Engineer: The target is an FAD-binding oxidoreductase from Pseudomonadota, possibly just one domain of it.

Target sequence: RLYPQPEAVSAAVCNFPTLDAAVQSVIGIIQMGVPVARVEFMDAASVRSVNLHSKLTLRETPLLVFEFHGSPAGVQEQAETVQAITAEHGGMDFEWA

Starting minibinder: NYYEEKFDEVLDVLEEIFDESEDRQELVEKKDEAVADFEEEVLEEAEEGEEDTEEAKEFILRQMPIINTIVIIFAIRKKNQ

Modelled complex:
Amino acid sequence: RLYPQPEAVSAAVCNFPTLDAAVQSVIGIIQMGVPVARVEFMDAASVRSVNLHSKLTLRETPLLVFEFHGSPAGVQEQAETVQAITAEHGGMDFEWA
Amino acid sequence: NYYEEKFDEVLDVLEEIFDESEDRQELVEKKDEAVADFEEEVLEEAEEGEEDTEEAKEFILRQMPIINTIVIIFAIRKKNQ
Repeated sequence: RLYPQPEAVSAAVCNFPTLDAAVQSVIGIIQMGVPVARVEFMDAASVRSVNLHSKLTLRETPLLVFEFHGSPAGVQEQAETVQAITAEHGGMDFEWA
Repeated sequence: NYYEEKFDEVLDVLEEIFDESEDRQELVEKKDEAVADFEEEVLEEAEEGEEDTEEAKEFILRQMPIINTIVIIFAIRKKNQ
């Protein structure tokens, strides 16, 4: 390697039907050992504020925001694993890149 | 009110930045500049209006998670276009 390579940075978002579903997803991600760089929670009222102040039209439900760091393959593996875990707990509208 | 007008203005700037920017690092840098301007304008208005600056600071802090989520979603969708 002649030069440092910047690590890849990716993010994901996912809506949930309830607060408990979001919490159980985070617990599952931790138990699986997925090394997410950051997890943020946004309640439905805050999601409504996002919609009111942007062109976005998100489902007004609890939302998780994930950040992934690593190699390109590593961030893709993290995103796919997180997507599967959130889906197990009723996650909706999962997006990542 | 003035604080919400400034918040809407920063969001409009962010949408323009997202349309024009070609990579994530440029987006983040321009987002940080726009947010710093937003914070400065809100605090300066609170001082000029002789308002409690703690209320202005609390407003700013409450908006930061909203701004960050908007930036993340725009970045995701731009990469997926």

Analyst: All structures here, and all verdicts on binding, are computed rather than measured.

Engineer: True or false: relative to the starting design, I72L/I76L would favor binding.

Analyst: False; it is predicted to disfavor binding strongly. In the binder's third helix, I72 touches target V65, while I76 rests against target A11, A12, V13, E95 and W96. With leucines, no reliable complex emerges. Leucine branches farther from the backbone, so shape may matter, but neither substitution can be singled out.

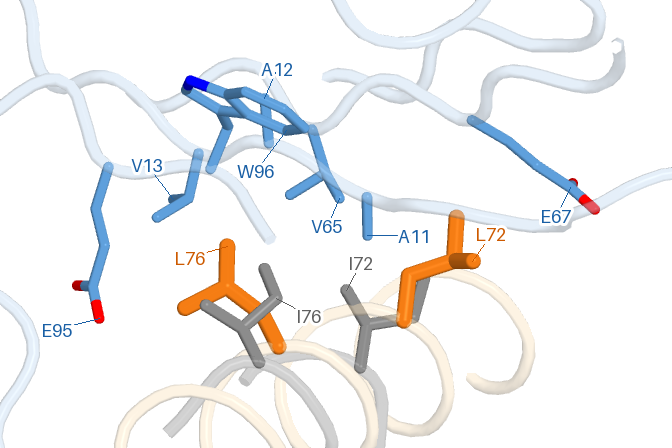
I72L/I76L near target A11, V13, V65 and W96, with old side chains gray, new ones orange and target residues blue. These views use one predicted model apiece and draw its polar contacts as dashes; the text goes by what most predictions agree on, which may be fewer bonds.

Engineer: Explain what I76V does to binding.

Analyst: It impairs predicted binding. Valine keeps target A11, E95 and W96 but no longer reaches A12 or V13, although binder R77 settles against E95. The site seems to need isoleucine's reach and shape together.

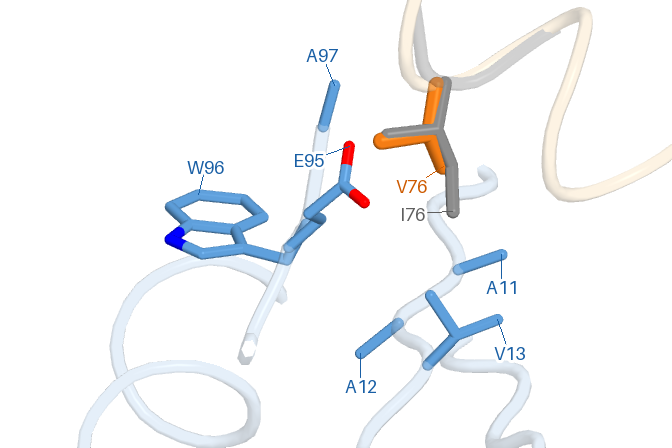
I76V beside target A11, A12, V13, E95 and W96.

Engineer: Classify T69V as affinity-enhancing, affinity-reducing or neutral.

Analyst: Neutral, as modelled. Binder T69, in the third helix, meets target M42. The similarly shaped valine keeps that contact and adds V50, which suggests the hydroxyl is dispensable. The starting design remains the parent.

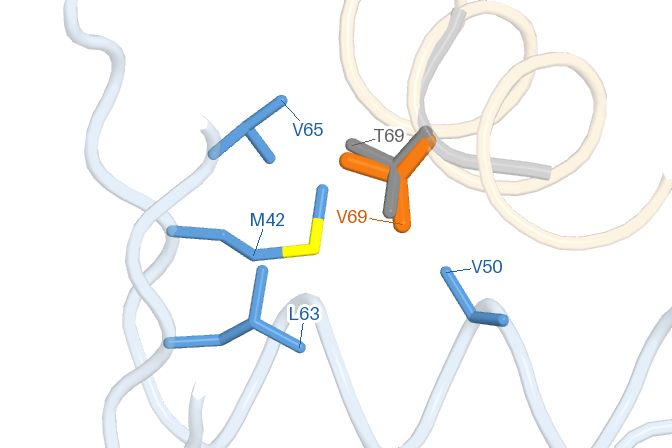
T69V with target M42 and V50.

Engineer: Is the binder worse after F7H/I73L/N80Q?

Analyst: Yes, it is predicted to bind far worse. In the parent, first-helix F7 lies against target H53, I73 sits among target V13, L56 and L58, and N80 hydrogen-bonds to the backbone of target W96. The variant cannot be placed with confidence, so which change hurts is unclear.

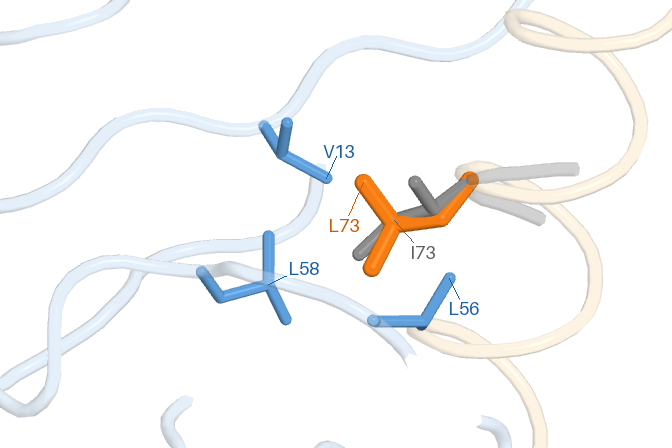
I73L among target V13, L56 and L58.

Engineer: True or false: R24Y/T69V/I70L would favor binding.

Analyst: False; it is expected to disfavor binding. In the second helix, R24 only grazes target V9 and A11, whereas tyrosine contacts V9 and hydrogen-bonds to target E67. V69 meets target M42 and V65. But L70 keeps only target V50, losing S54 and L56, and binder F7 and I66 lose target H53 and S49, respectively. Since T69V alone is neutral, suspicion falls on the other two.

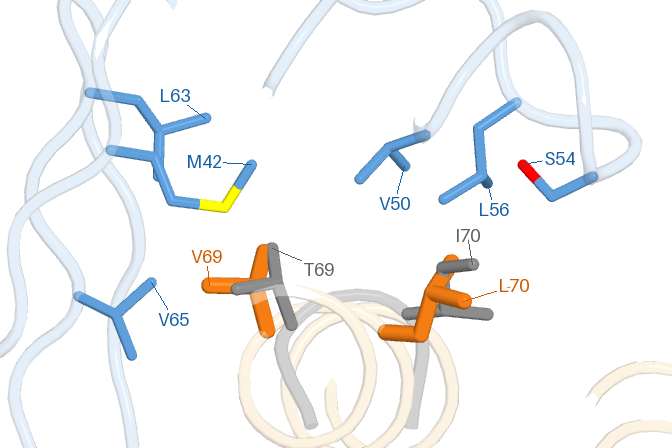
T69V/I70L near target M42, V50, S54, L56 and V65.

Engineer: Explain what E15K/R24K/I73M does to binding.

Analyst: It severely impairs predicted binding, leaving no trustworthy placement. First-helix E15 forms a salt bridge with target K55, so lysine there could turn attraction into repulsion. I73M also puts a flexible chain into a hydrophobic patch, while R24K alters a marginal contact. Their effects cannot be separated.

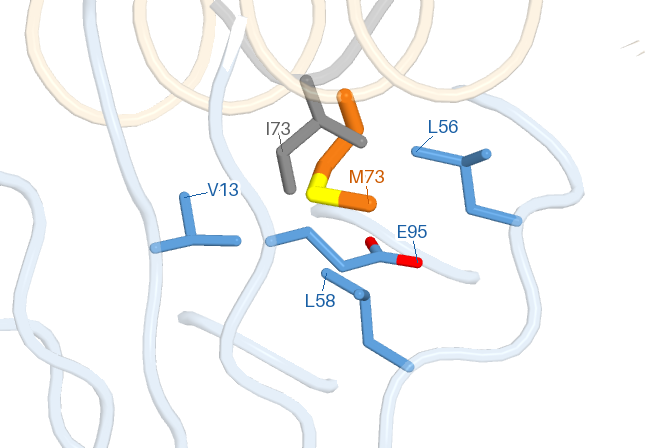
I73M beside target V13, L56 and L58.

Engineer: How would you classify N68H/A75W?

Analyst: Affinity-enhancing in the prediction, and it becomes the parent. Neither third-helix position had a steady contact. Now H68 hydrogen-bonds to target E67, and W75 spreads its broad ring over target S10, A11 and A97. Binder I72 and R77 also nestle against target A11 and E95, respectively, while I66 leaves target S49. The wider interface plausibly explains the gain, though both substitutions may contribute.

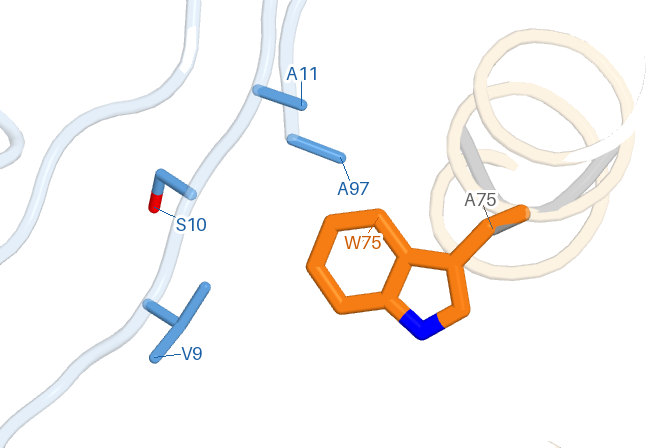
A75W with target S10, A11 and A97.

Engineer: Is the binder worse after P65D/I73V?

Analyst: No, it is modelled to bind about the same, and the parent stays. Binder P65 just brushes target M42, and aspartate brings a like charge near target E40. V73 retains target V13, L56 and L58, so a smaller β-branched residue seems tolerated. Binder I66 regains target S49, and R77 hydrogen-bonds to the backbone of target L56, which F74 stops touching. These shifts may cancel.

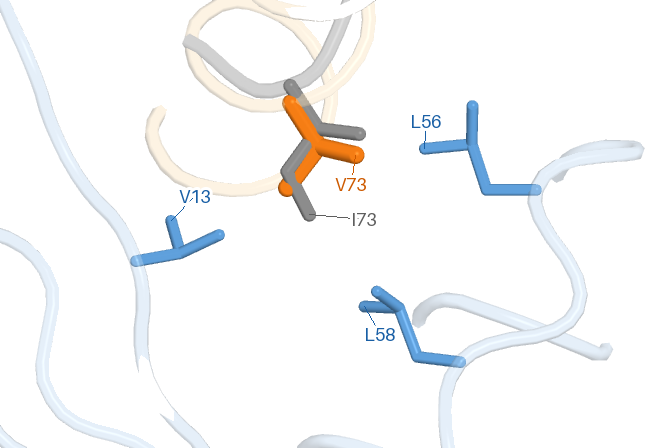
I73V among target V13, L56 and L58.

Engineer: True or false: Y2F/L11V/I72V would favor binding.

Analyst: True, by prediction, and all three are carried forward. Binder position 2 makes no lasting contact either way. In the first helix, V11 adds target S54 to leucine's contact with H53. V72 keeps target V65 but releases A11. Binder H68 loses its hydrogen bond to target E67, and R77 lies less closely against target E95. The contacts do not readily explain the gain.

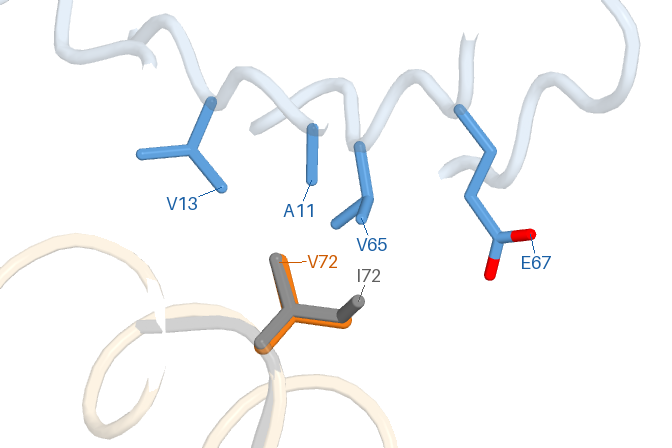
I72V near target A11 and V65.

Engineer: Explain what E4K/F7G/E15Q does to binding.

Analyst: It greatly impairs computed binding. K4 loses the parent's hydrogen bond to target H53, G7 hardly reaches that ring, and Q15 gives up the salt bridge and other contact with target K55. Together they probably loosen the first helix's hold, and glycine may also destabilize the helix itself.

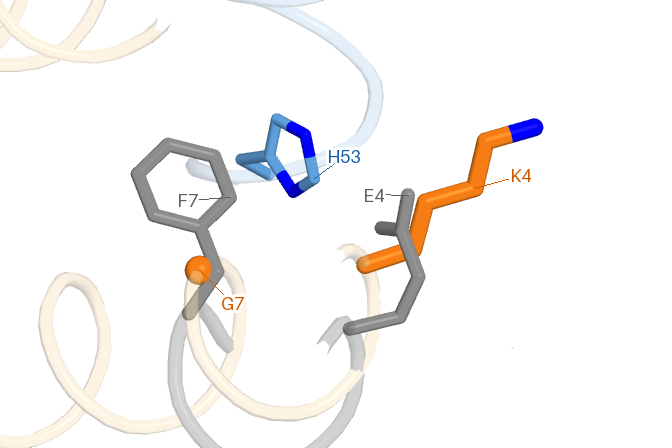
E4K/F7G beside target H53.

Engineer: Which class does D8L/V11Y fall into?

Analyst: Affinity-reducing, as predicted. Binder D8 hydrogen-bonds to target H53, which leucine cannot do with its side chain. The bulkier Y11 keeps H53 but loses target S54. Binder R24 gains a salt bridge with target E67 and R77 draws against target E95, apparently without making up the loss.

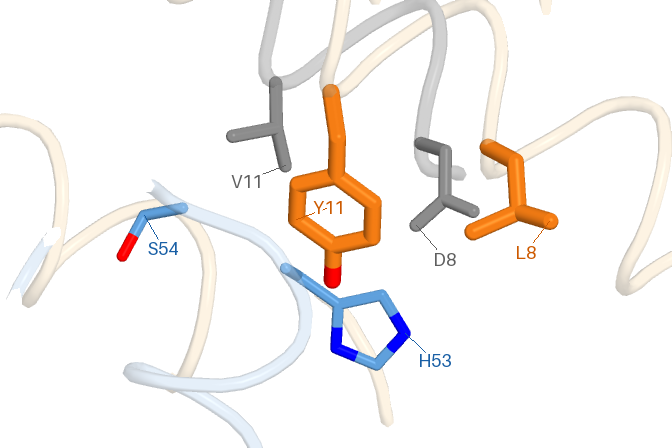
D8L/V11Y with target H53 and S54.

Engineer: Is the binder worse after I73L/I76M?

Analyst: Yes, its expected binding is far worse. Both new side chains keep their predecessors' target neighbors, and binder F74 adds target S54. However, binder R77 loses its salt bridge to target E95, N80 its hydrogen bond to the target W96 backbone, and R24 its contact with target V9. Replacing the β-branched pair may reseat the helix enough to disrupt the polar links at its end.

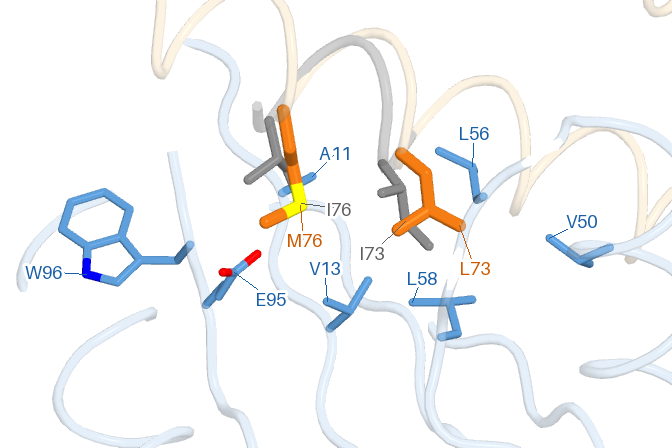
I73L/I76M near target A11, V13, L56, L58, E95 and W96.

Engineer: True or false: F74L would favor binding.

Analyst: True in the model, and it becomes the parent. Third-helix F74 leans on target L56, whereas leucine only skims it. Meanwhile binder E15 gains contact with target S54 and a hydrogen bond to the K55 backbone, though T69 leaves target V50. Removing the ring may let the first helix sit closer to this target loop.

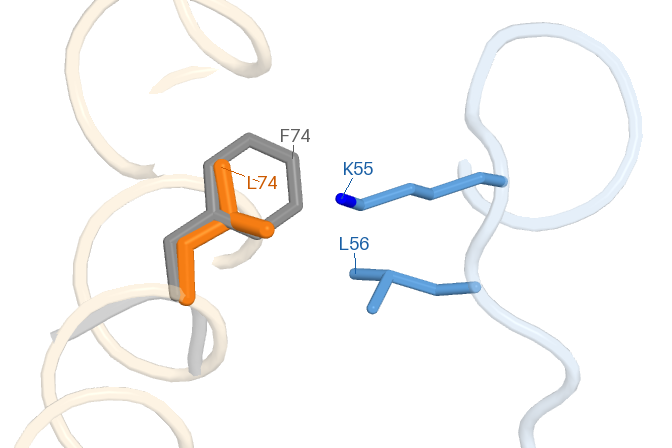
F74L beside target K55 and L56.

Engineer: Explain what I66M does to binding.

Analyst: It leaves predicted binding about unchanged, so it is not kept. Third-helix I66 touches target V50, and the longer methionine also reaches M42 and S49. Binder T69 gains target V65, but V11 loses target H53. Extra reach here brings no evident net benefit.

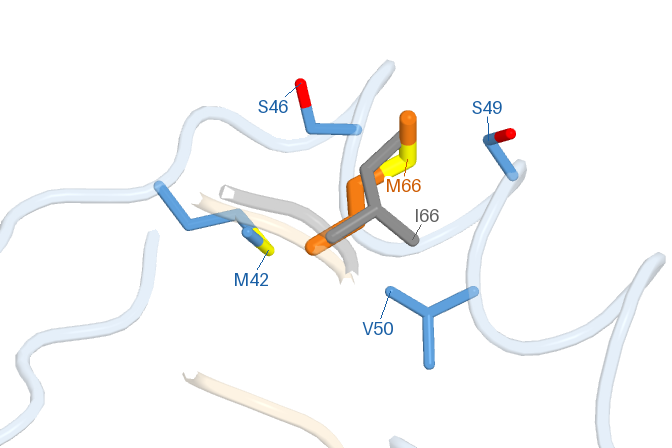
I66M near target M42, S49 and V50.

Engineer: Classify E4M/I70V/R77S.

Analyst: Strongly affinity-reducing, by computation. M4 touches target H53 without glutamate's hydrogen bond, V70 keeps target L56 but loses V50, and S77 forfeits the salt bridge to target E95. Binder H68 gains target R38 and E40, and T69 gains target V65, but V11, E15 and R24 each lose contact somewhere. The damage may well be shared.

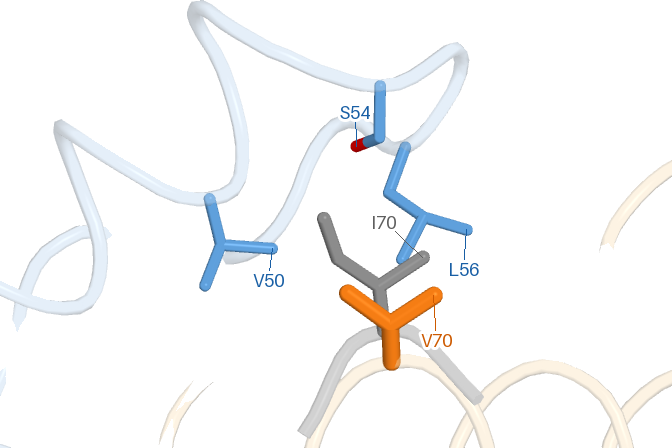
I70V with target V50, S54 and L56.

Engineer: Is the binder worse after F7K/D19E/I76F?

Analyst: Yes, it is predicted to bind far worse, with no dependable arrangement on the target. F7K removes the ring beside target H53, D19E lengthens a first-helix residue that salt-bridges target K55, and I76F puts a large ring where isoleucine nestles among target A11, V13 and W96. Crowding there is plausible but unproven.

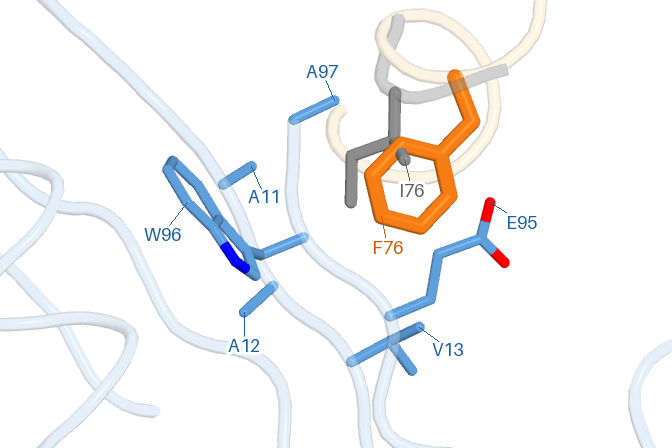
I76F near target A11, A12, V13, E95, W96 and A97.

Engineer: Which design is best overall?

Analyst: The one carrying Y2F/L11V/N68H/I72V/F74L/A75W. It is predicted to bind far better than the start, with a confidently modelled interface.

Final sequence: NFYEEKFDEVVDVLEEIFDESEDRQELVEKKDEAVADFEEEVLEEAEEGEEDTEEAKEFILRQMPIIHTIVVILWIRKKNQ

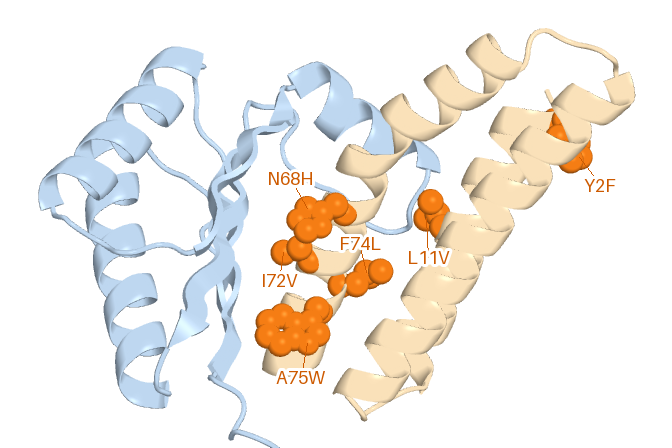
The final complex, with the target pale blue, the binder pale orange and side chains that differ from the start as orange spheres.

Engineer: What does this target want from a binder?

Analyst: The predictions favor a hydrophobic, largely β-branched face on the binder's third helix: I70 against target V50 and L56, isoleucine or valine at 73 among target V13, L56 and L58, V72 against target V65, and I76 across target A11 to V13 and E95 to A97. They also favor W75, introduced with H68, over target S10, A11 and A97, and leucine over phenylalanine at 74. Positions 66 and 69 tolerate the hydrophobic alternatives tried.

Around that core, they favor polar partners: binder E4 and D8 for target H53, E15 and D19 for target K55, R77 for target E95, and N80 for the target W96 backbone. Binder F7 and the compact V11 also flank H53.

They argue against replacing I76, putting leucine or methionine at 73, changing I70 or F7, and removing those polar partners. Of these warnings, only I76V rests on a lone substitution; the rest are inferred from combined changes.